Scientist: How does this 82-residue minibinder sit on its target, the putative diguanylate cyclase YedQ from Vibrionaceae?

Target sequence, possibly a single domain: MHVLFIDLDGFKAVNDQFGHQVGDELLKVVAERLKSSVSRRDFVSRLSGDEFLIALYGNAPVDKIASRLLRKLSDEIVINNYKPRVSASIGVRYWAAKDASSLAQVIEQADKAMYDAKANGKNRYSLAENLAALMEEV

Starting binder: MKKYEVLFANKDFFMLFDEEDETHALFIGEEDGKFEAKFAPNFEGMNKEIEPTDEDIQHAKSILEEYIKKNGIDVEIELEER

Predicted structure:
Amino acid sequence: MHVLFIDLDGFKAVNDQFGHQVGDELLKVVAERLKSSVSRRDFVSRLSGDEFLIALYGNAPVDKIASRLLRKLSDEIVINNYKPRVSASIGVRYWAAKDASSLAQVIEQADKAMYDAKANGKNRYSLAENLAALMEEV
Amino acid sequence: MKKYEVLFANKDFFMLFDEEDETHALFIGEEDGKFEAKFAPNFEGMNKEIEPTDEDIQHAKSILEEYIKKNGIDVEIELEER
């Protein structure tokens, strides 16, 4: 299973420029695009504010899916007469069934990878370092 | 009754899915060694949960327990008090 931690780039600026009602509608559109961009077996959740979590079922082609999510979230969004613009920074953590990591640890590692994506220029994904799984193999 | 399939199993986290209603049932391990059960219906609206009945929870738990036994997973599913 792959765990994706997603943060919207520029969401604060949308609220500052267009107000919180436009920002809230933007989050609804983002949620719908995330849901429609993955399979019905994949789990999509909003954690808080502009943060989302996706659990990709099985051995999903994460490079293709993450790239599709990045494109879909940067596509034009129209709310009333406004065109607020965001992109996404995505952290990816592969979670094997034999992995000793807890859900909380996996989410934390995906979050760290998401911050690396932000540091490397935003609008991209980064893969988490899977240290716990490597230590179990030793 | 829903026909949950176990999509992912780890000692501290289990994800079940019903194809007909497209509903997820999550069993999440807590620090006290108990599990929280969360149900996410198949529709729009992120983080919308339907409050399951005790019967719904026990049904999903029984499917999960059968899976755990069949696959030799070393865990016991004890739910938090609601």

Colleague: Structures and outcomes here are computed rather than measured, with each effect judged by comparing predicted interfaces. The binder's first three strands lie against the target. Its Phe8 and Phe13 meet the target's Met1 and Trp95, while its Glu5, Glu19 and Glu22 form salt bridges with a target loop carrying Arg40 and Arg41. A binder loop reaches the target's Arg46.

Scientist: What happens on changing the binder's glutamate 5 to alanine? That first-strand residue pairs with the target's Arg41.

Colleague: The edit is predicted to be tolerated, and the starting design remains the running best. Ala5 makes no lasting contact, while the binder's Glu19 backbone gains a hydrogen bond to the target's Arg40. The lost salt bridge seems dispensable, perhaps because Glu19 also pairs with that arginine.

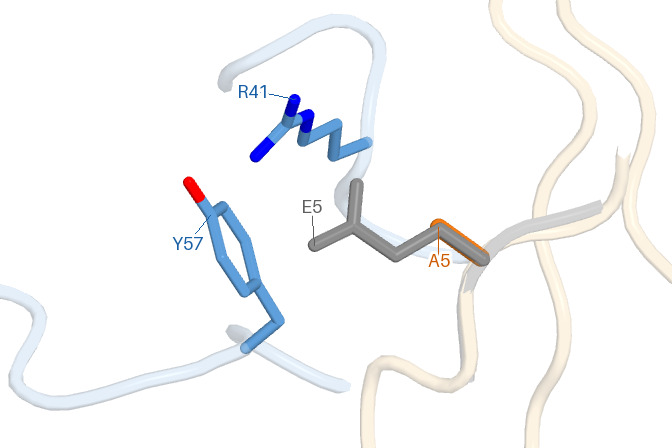
Glutamate 5 to alanine near the target's Arg41 and Tyr57, with the old side chain gray, the new one orange and target residues blue. Here and below, any dashes link polar atoms that lie close in one sampled model; a bond that most other predictions lack is treated as absent in the text.

Scientist: On the third strand, His24 hydrogen-bonds to the target's Arg41 backbone and touches its Phe43. What about histidine 24 to alanine?

Colleague: The modelled interface deteriorates sharply. Ala24 still touches the target's Phe43, but the hydrogen bond goes, and the binder's Phe17 and Glu22 stop resting against the target's Arg40. A methyl group probably leaves too much space unfilled.

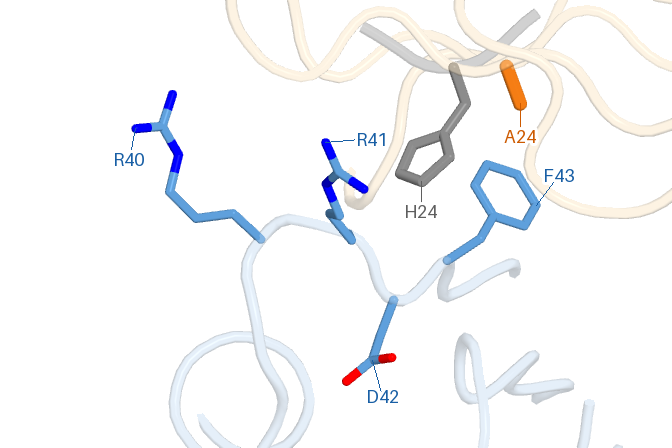
Histidine 24 to alanine beside target residues Arg40 to Phe43.

Scientist: And histidine 24 to phenylalanine, starting from those same contacts?

Colleague: Predicted binding is stronger, making this variant the running best. Phe24 lies against the target's Arg41 and Phe43, and the binder's Met15 now reaches the target's Met1 and Phe43. Phenylalanine's side chain cannot hydrogen-bond, so filling the site with a ring appears to matter more.

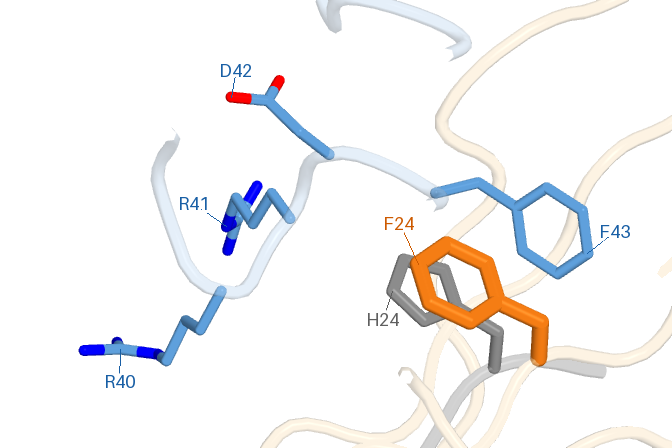
Histidine 24 to phenylalanine, with the target's Arg40 to Phe43.

Scientist: Fourth-strand Asn42 hydrogen-bonds to the target's backbone at Arg40 and Asp42. How does asparagine 42 to proline fare?

Colleague: The modelled interface holds level, so the running best stands. Pro42 gives up those bonds but forms a backbone-to-backbone one with the target's Val44, and the binder's Phe24 gains contact with the target's Asp42. The gains may offset the losses.

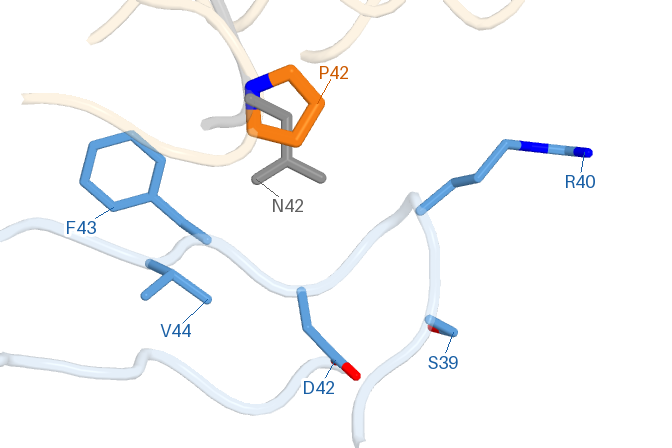
Asparagine 42 to proline near the target's Ser39, Arg40, Asp42, Phe43 and Val44.

Scientist: What about methionine 15 to phenylalanine, where the second strand touches the target's Met1 and Phe43?

Colleague: That is predicted to be severely damaging. Phe15 keeps contact with the target's Phe43 but loses its Met1. A flexible chain can probably fit between them in a way that a rigid ring cannot.

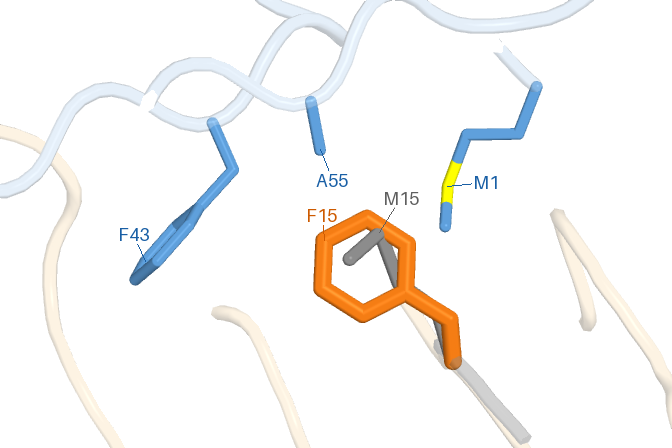
Methionine 15 to phenylalanine, with the target's Met1, Phe43 and Ala55.

Scientist: The binder has its own Phe43, in a loop against the target's helical Ala31, Glu32 and Lys35. What does phenylalanine 43 to glutamine do?

Colleague: It is predicted to be advantageous, and joins Phe24 in the running best. Gln43 itself has no persistent target contact. However, the binder's Asn47 gains hydrogen bonds to the target's Lys35 and Val44 backbone, and Phe24 reaches the target's Asp42, although the binder's Asn42 loses its bond to Arg40. Removing the ring may let the loop settle more favorably.

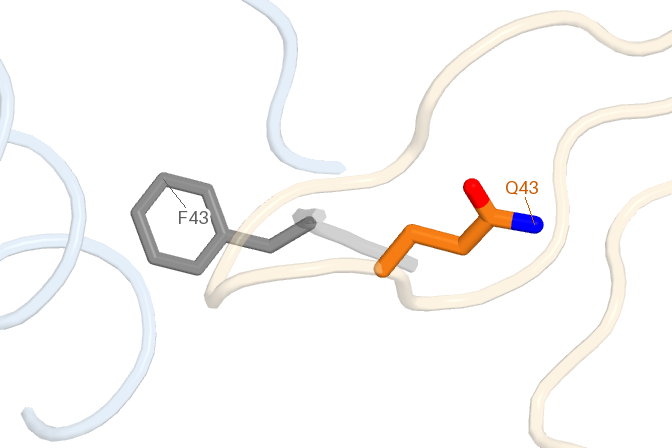
Phenylalanine 43 to glutamine, with the old binder laid onto the new pose and no target residue close enough to draw.

Scientist: In another loop, Glu19 forms salt bridges with the target's Arg40 and Arg41, and its backbone hydrogen-bonds to Arg40. Suppose we change glutamate 19 to aspartate?

Colleague: Predicted binding is much weaker. Asp19 retains the salt bridges but loses the backbone bond, and farther away the binder's Met46 and Asn47 lose contacts. The shorter side chain may shift the binder as it reaches for the arginines, so matching charge seems insufficient.

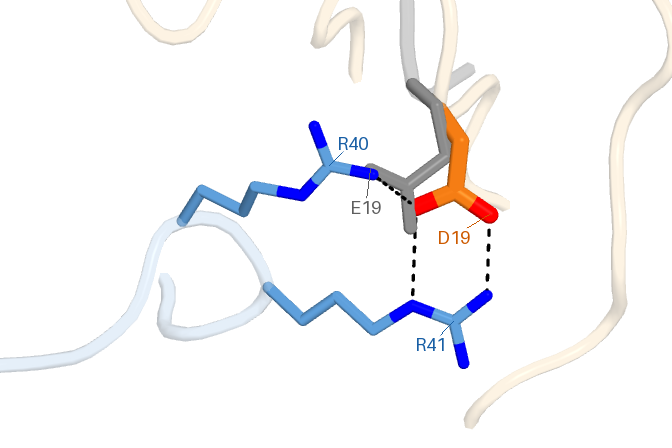
Glutamate 19 to aspartate beside the target's Arg40 and Arg41.

Scientist: First-strand Ala9 only grazes the target's Ala97. What comes of alanine 9 to glycine?

Colleague: A large deterioration in the modelled interface. Gly9 grazes the same residue, but the binder's Asn10 loses its hydrogen bond to that residue's backbone, and Asn47 loses bonds to the target's Lys35 and Val44. New bonds from the binder's Asn42 do not compensate. Glycine's flexibility may unsettle the strand.

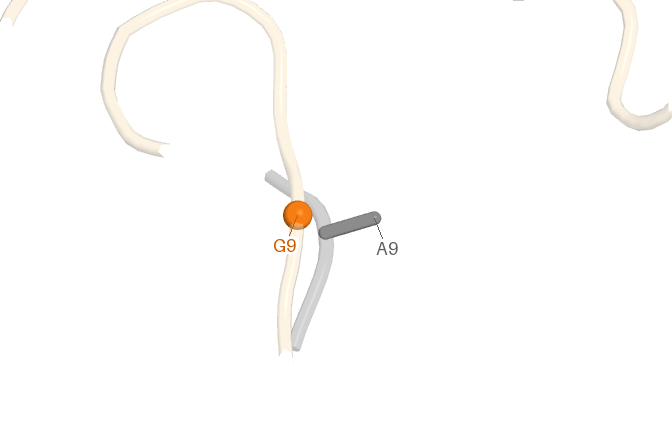
Alanine 9 to glycine, with no target residue near enough to show.

Scientist: Its neighbor Asn10 touches the target's Trp95 and hydrogen-bonds to the backbone at Ala97 and Asp99. How about asparagine 10 to glutamine?

Colleague: Predicted binding is essentially unchanged, and Asn10 stays. Gln10 keeps those contacts and adds a bond to the target's Ala96 backbone, while the binder's Asp12 reaches the target's Ser102 and Leu103. Meanwhile the binder's Phe8 loses the target's Ala96 and Ala97, which may cancel the gain.

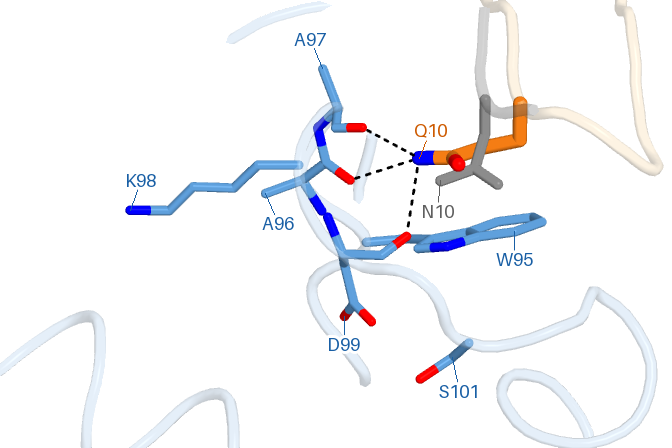
Asparagine 10 to glutamine, with the target's Trp95 to Asp99 and Ser101.

Scientist: Phe24 currently lies against the target's Arg41, Asp42 and Phe43. What about phenylalanine 24 to glutamine?

Colleague: The edit is predicted to be highly damaging. Gln24 hydrogen-bonds to the target's Asp42 backbone and still touches its Phe43, but the binder's Met15 loses the target's Met1 and Phe43. Together with the alanine and histidine results, this suggests the site favors a flat ring that also supports neighboring contacts.

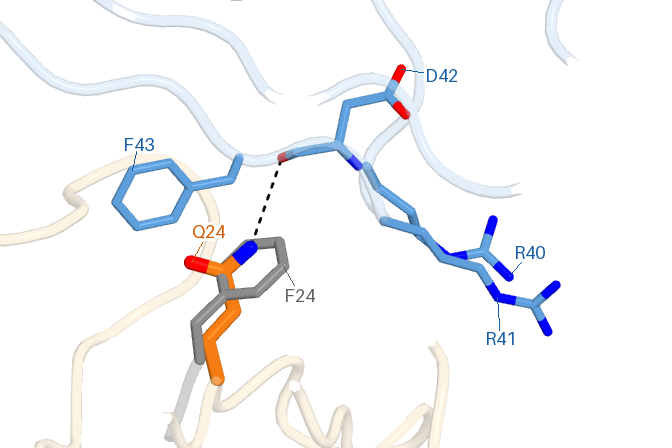
Phenylalanine 24 to glutamine beside the target's Arg40 to Phe43.

Scientist: Back at Asn10, against the target's Trp95 and the following loop's backbone, what does asparagine 10 to lysine do?

Colleague: It is predicted to be tolerated, without displacing the running best. Like glutamine, Lys10 keeps the contacts and adds the target's Ala96 backbone, while the binder's Phe8 loses contact with Ala96 and Ala97. All three side chains can donate hydrogen bonds to backbone carbonyls, which may be the main requirement.

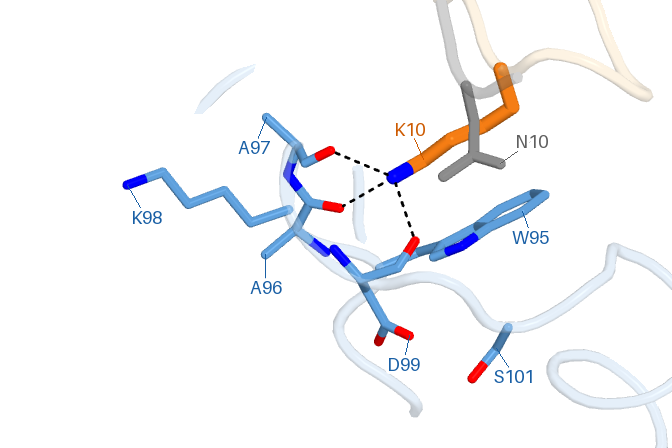
Asparagine 10 to lysine, with the target's Trp95 to Asp99 and Ser101.

Scientist: And leucine 7 to asparagine, where the first strand rests against the target's Arg41 and Tyr57?

Colleague: Predicted binding is far weaker, and the binder cannot be placed reliably enough to describe new contacts. Leucine probably covers the tyrosine ring and the arginine's hydrocarbon stretch, a role that suits a polar amide poorly.

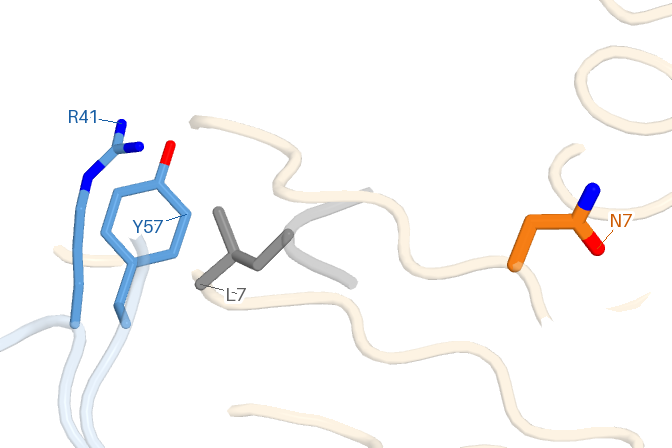
Leucine 7 to asparagine laid onto the earlier design's pose, with the target's Arg41 and Tyr57.

Scientist: The loop residue Met46 touches the target's Ala31, Arg46 and Phe52. What happens with methionine 46 to glutamine?

Colleague: The modelled interface neither improves nor deteriorates appreciably, so methionine stays. Gln46 exchanges that packing for a hydrogen bond to the target's Arg46 backbone. This spot apparently accepts either kind of interaction.

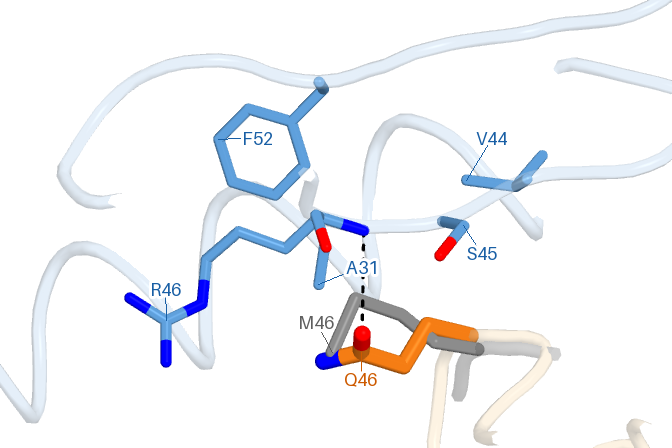
Methionine 46 to glutamine near the target's Ala31, Val44 to Arg46 and Phe52.

Scientist: Third-strand Gly29 has no consistent contact with the target. What about glycine 29 to leucine?

Colleague: Predicted binding is about the same, and the edit is not carried forward. Leu29 also stays clear of the target, so its bulk probably has little bearing on the interface.

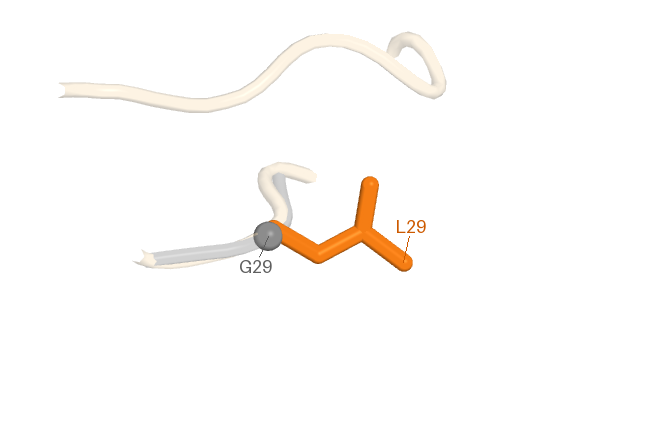
Glycine 29 to leucine, with no target residue close enough to appear.

Scientist: How does glutamate 19 to proline fare, given Glu19's salt bridges and its backbone bond to the target's Arg40?

Colleague: It is predicted to be tolerated, though Glu19 is retained. Pro19 loses the salt bridges but keeps the backbone bond, the reverse of aspartate. That suggests loop geometry matters more here than charge.

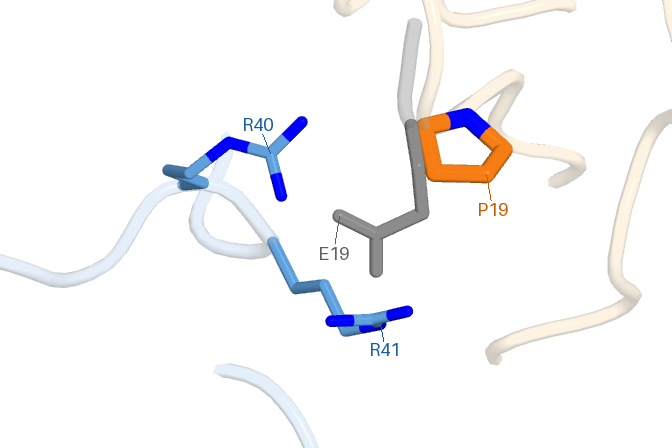
Glutamate 19 to proline beside the target's Arg40 and Arg41.

Scientist: And glutamate 19 to tryptophan, facing the same target arginines?

Colleague: The modelled interface deteriorates badly, with no dependable placement of the binder. Losing the charge is an unlikely explanation, since proline loses it too. The bulky ring may disrupt the loop's fit.

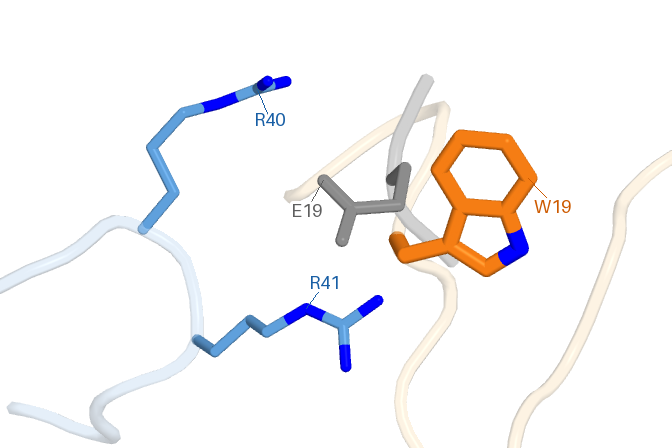
Glutamate 19 to tryptophan laid onto the earlier design's pose, with the target's Arg40 and Arg41.

Scientist: What about alanine 9 to arginine, at that glancing contact with the target's Ala97?

Colleague: Predicted binding is much weaker, and the binder's position becomes uncertain. The contacts don't explain this. Since glycine also fares poorly, the strand may need a small side chain that keeps it ordered without crowding.

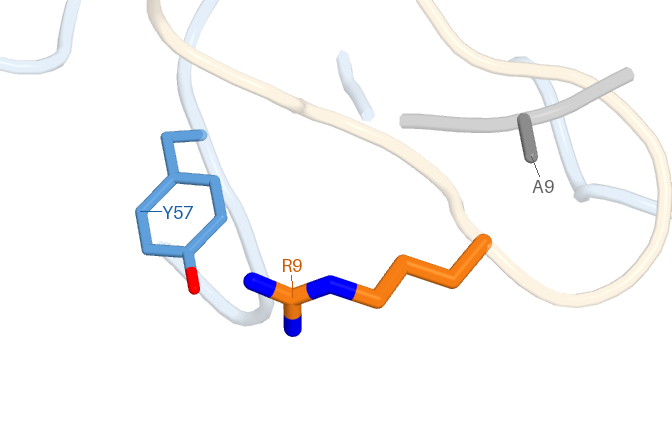
Alanine 9 to arginine laid onto the earlier design's pose, with the target's Tyr57.

Scientist: Which design comes out best overall?

Colleague: The one carrying histidine 24 to phenylalanine and phenylalanine 43 to glutamine. Its interface is confidently modelled, and predicted binding is far stronger than at the start.

Final binder: MKKYEVLFANKDFFMLFDEEDETFALFIGEEDGKFEAKFAPNQEGMNKEIEPTDEDIQHAKSILEEYIKKNGIDVEIELEER

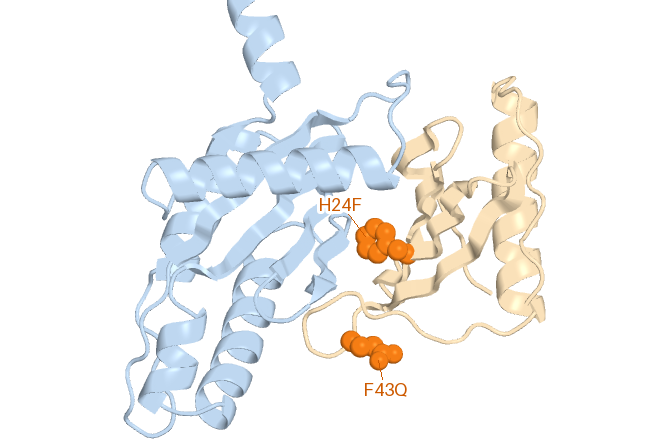
The final complex, with the target pale blue, the binder pale orange and side chains that differ from the start as orange spheres.

Scientist: So what does this target want from a binder?

Colleague: The predictions favor nonpolar packing around the target's Met1, Arg41, Phe43 and Tyr57, supplied by leucine at binder position 7, flexible methionine at 15 and phenylalanine at 24. The binder's Phe8 and Phe13 cover the target's Trp95, though their importance is untested.

They also favor alanine at binder position 9, a hydrogen-bond donor at 10, and glutamate or proline at 19, preserving the backbone bond to the target's Arg40. Glutamine is preferred over phenylalanine at 43, while positions 5, 29, 42 and 46 accept the substitutions tried.

They argue against asparagine at 7, glycine or arginine at 9, phenylalanine at 15, aspartate or tryptophan at 19, and alanine or glutamine at 24. Fit appears to count for more than any individual salt bridge tested.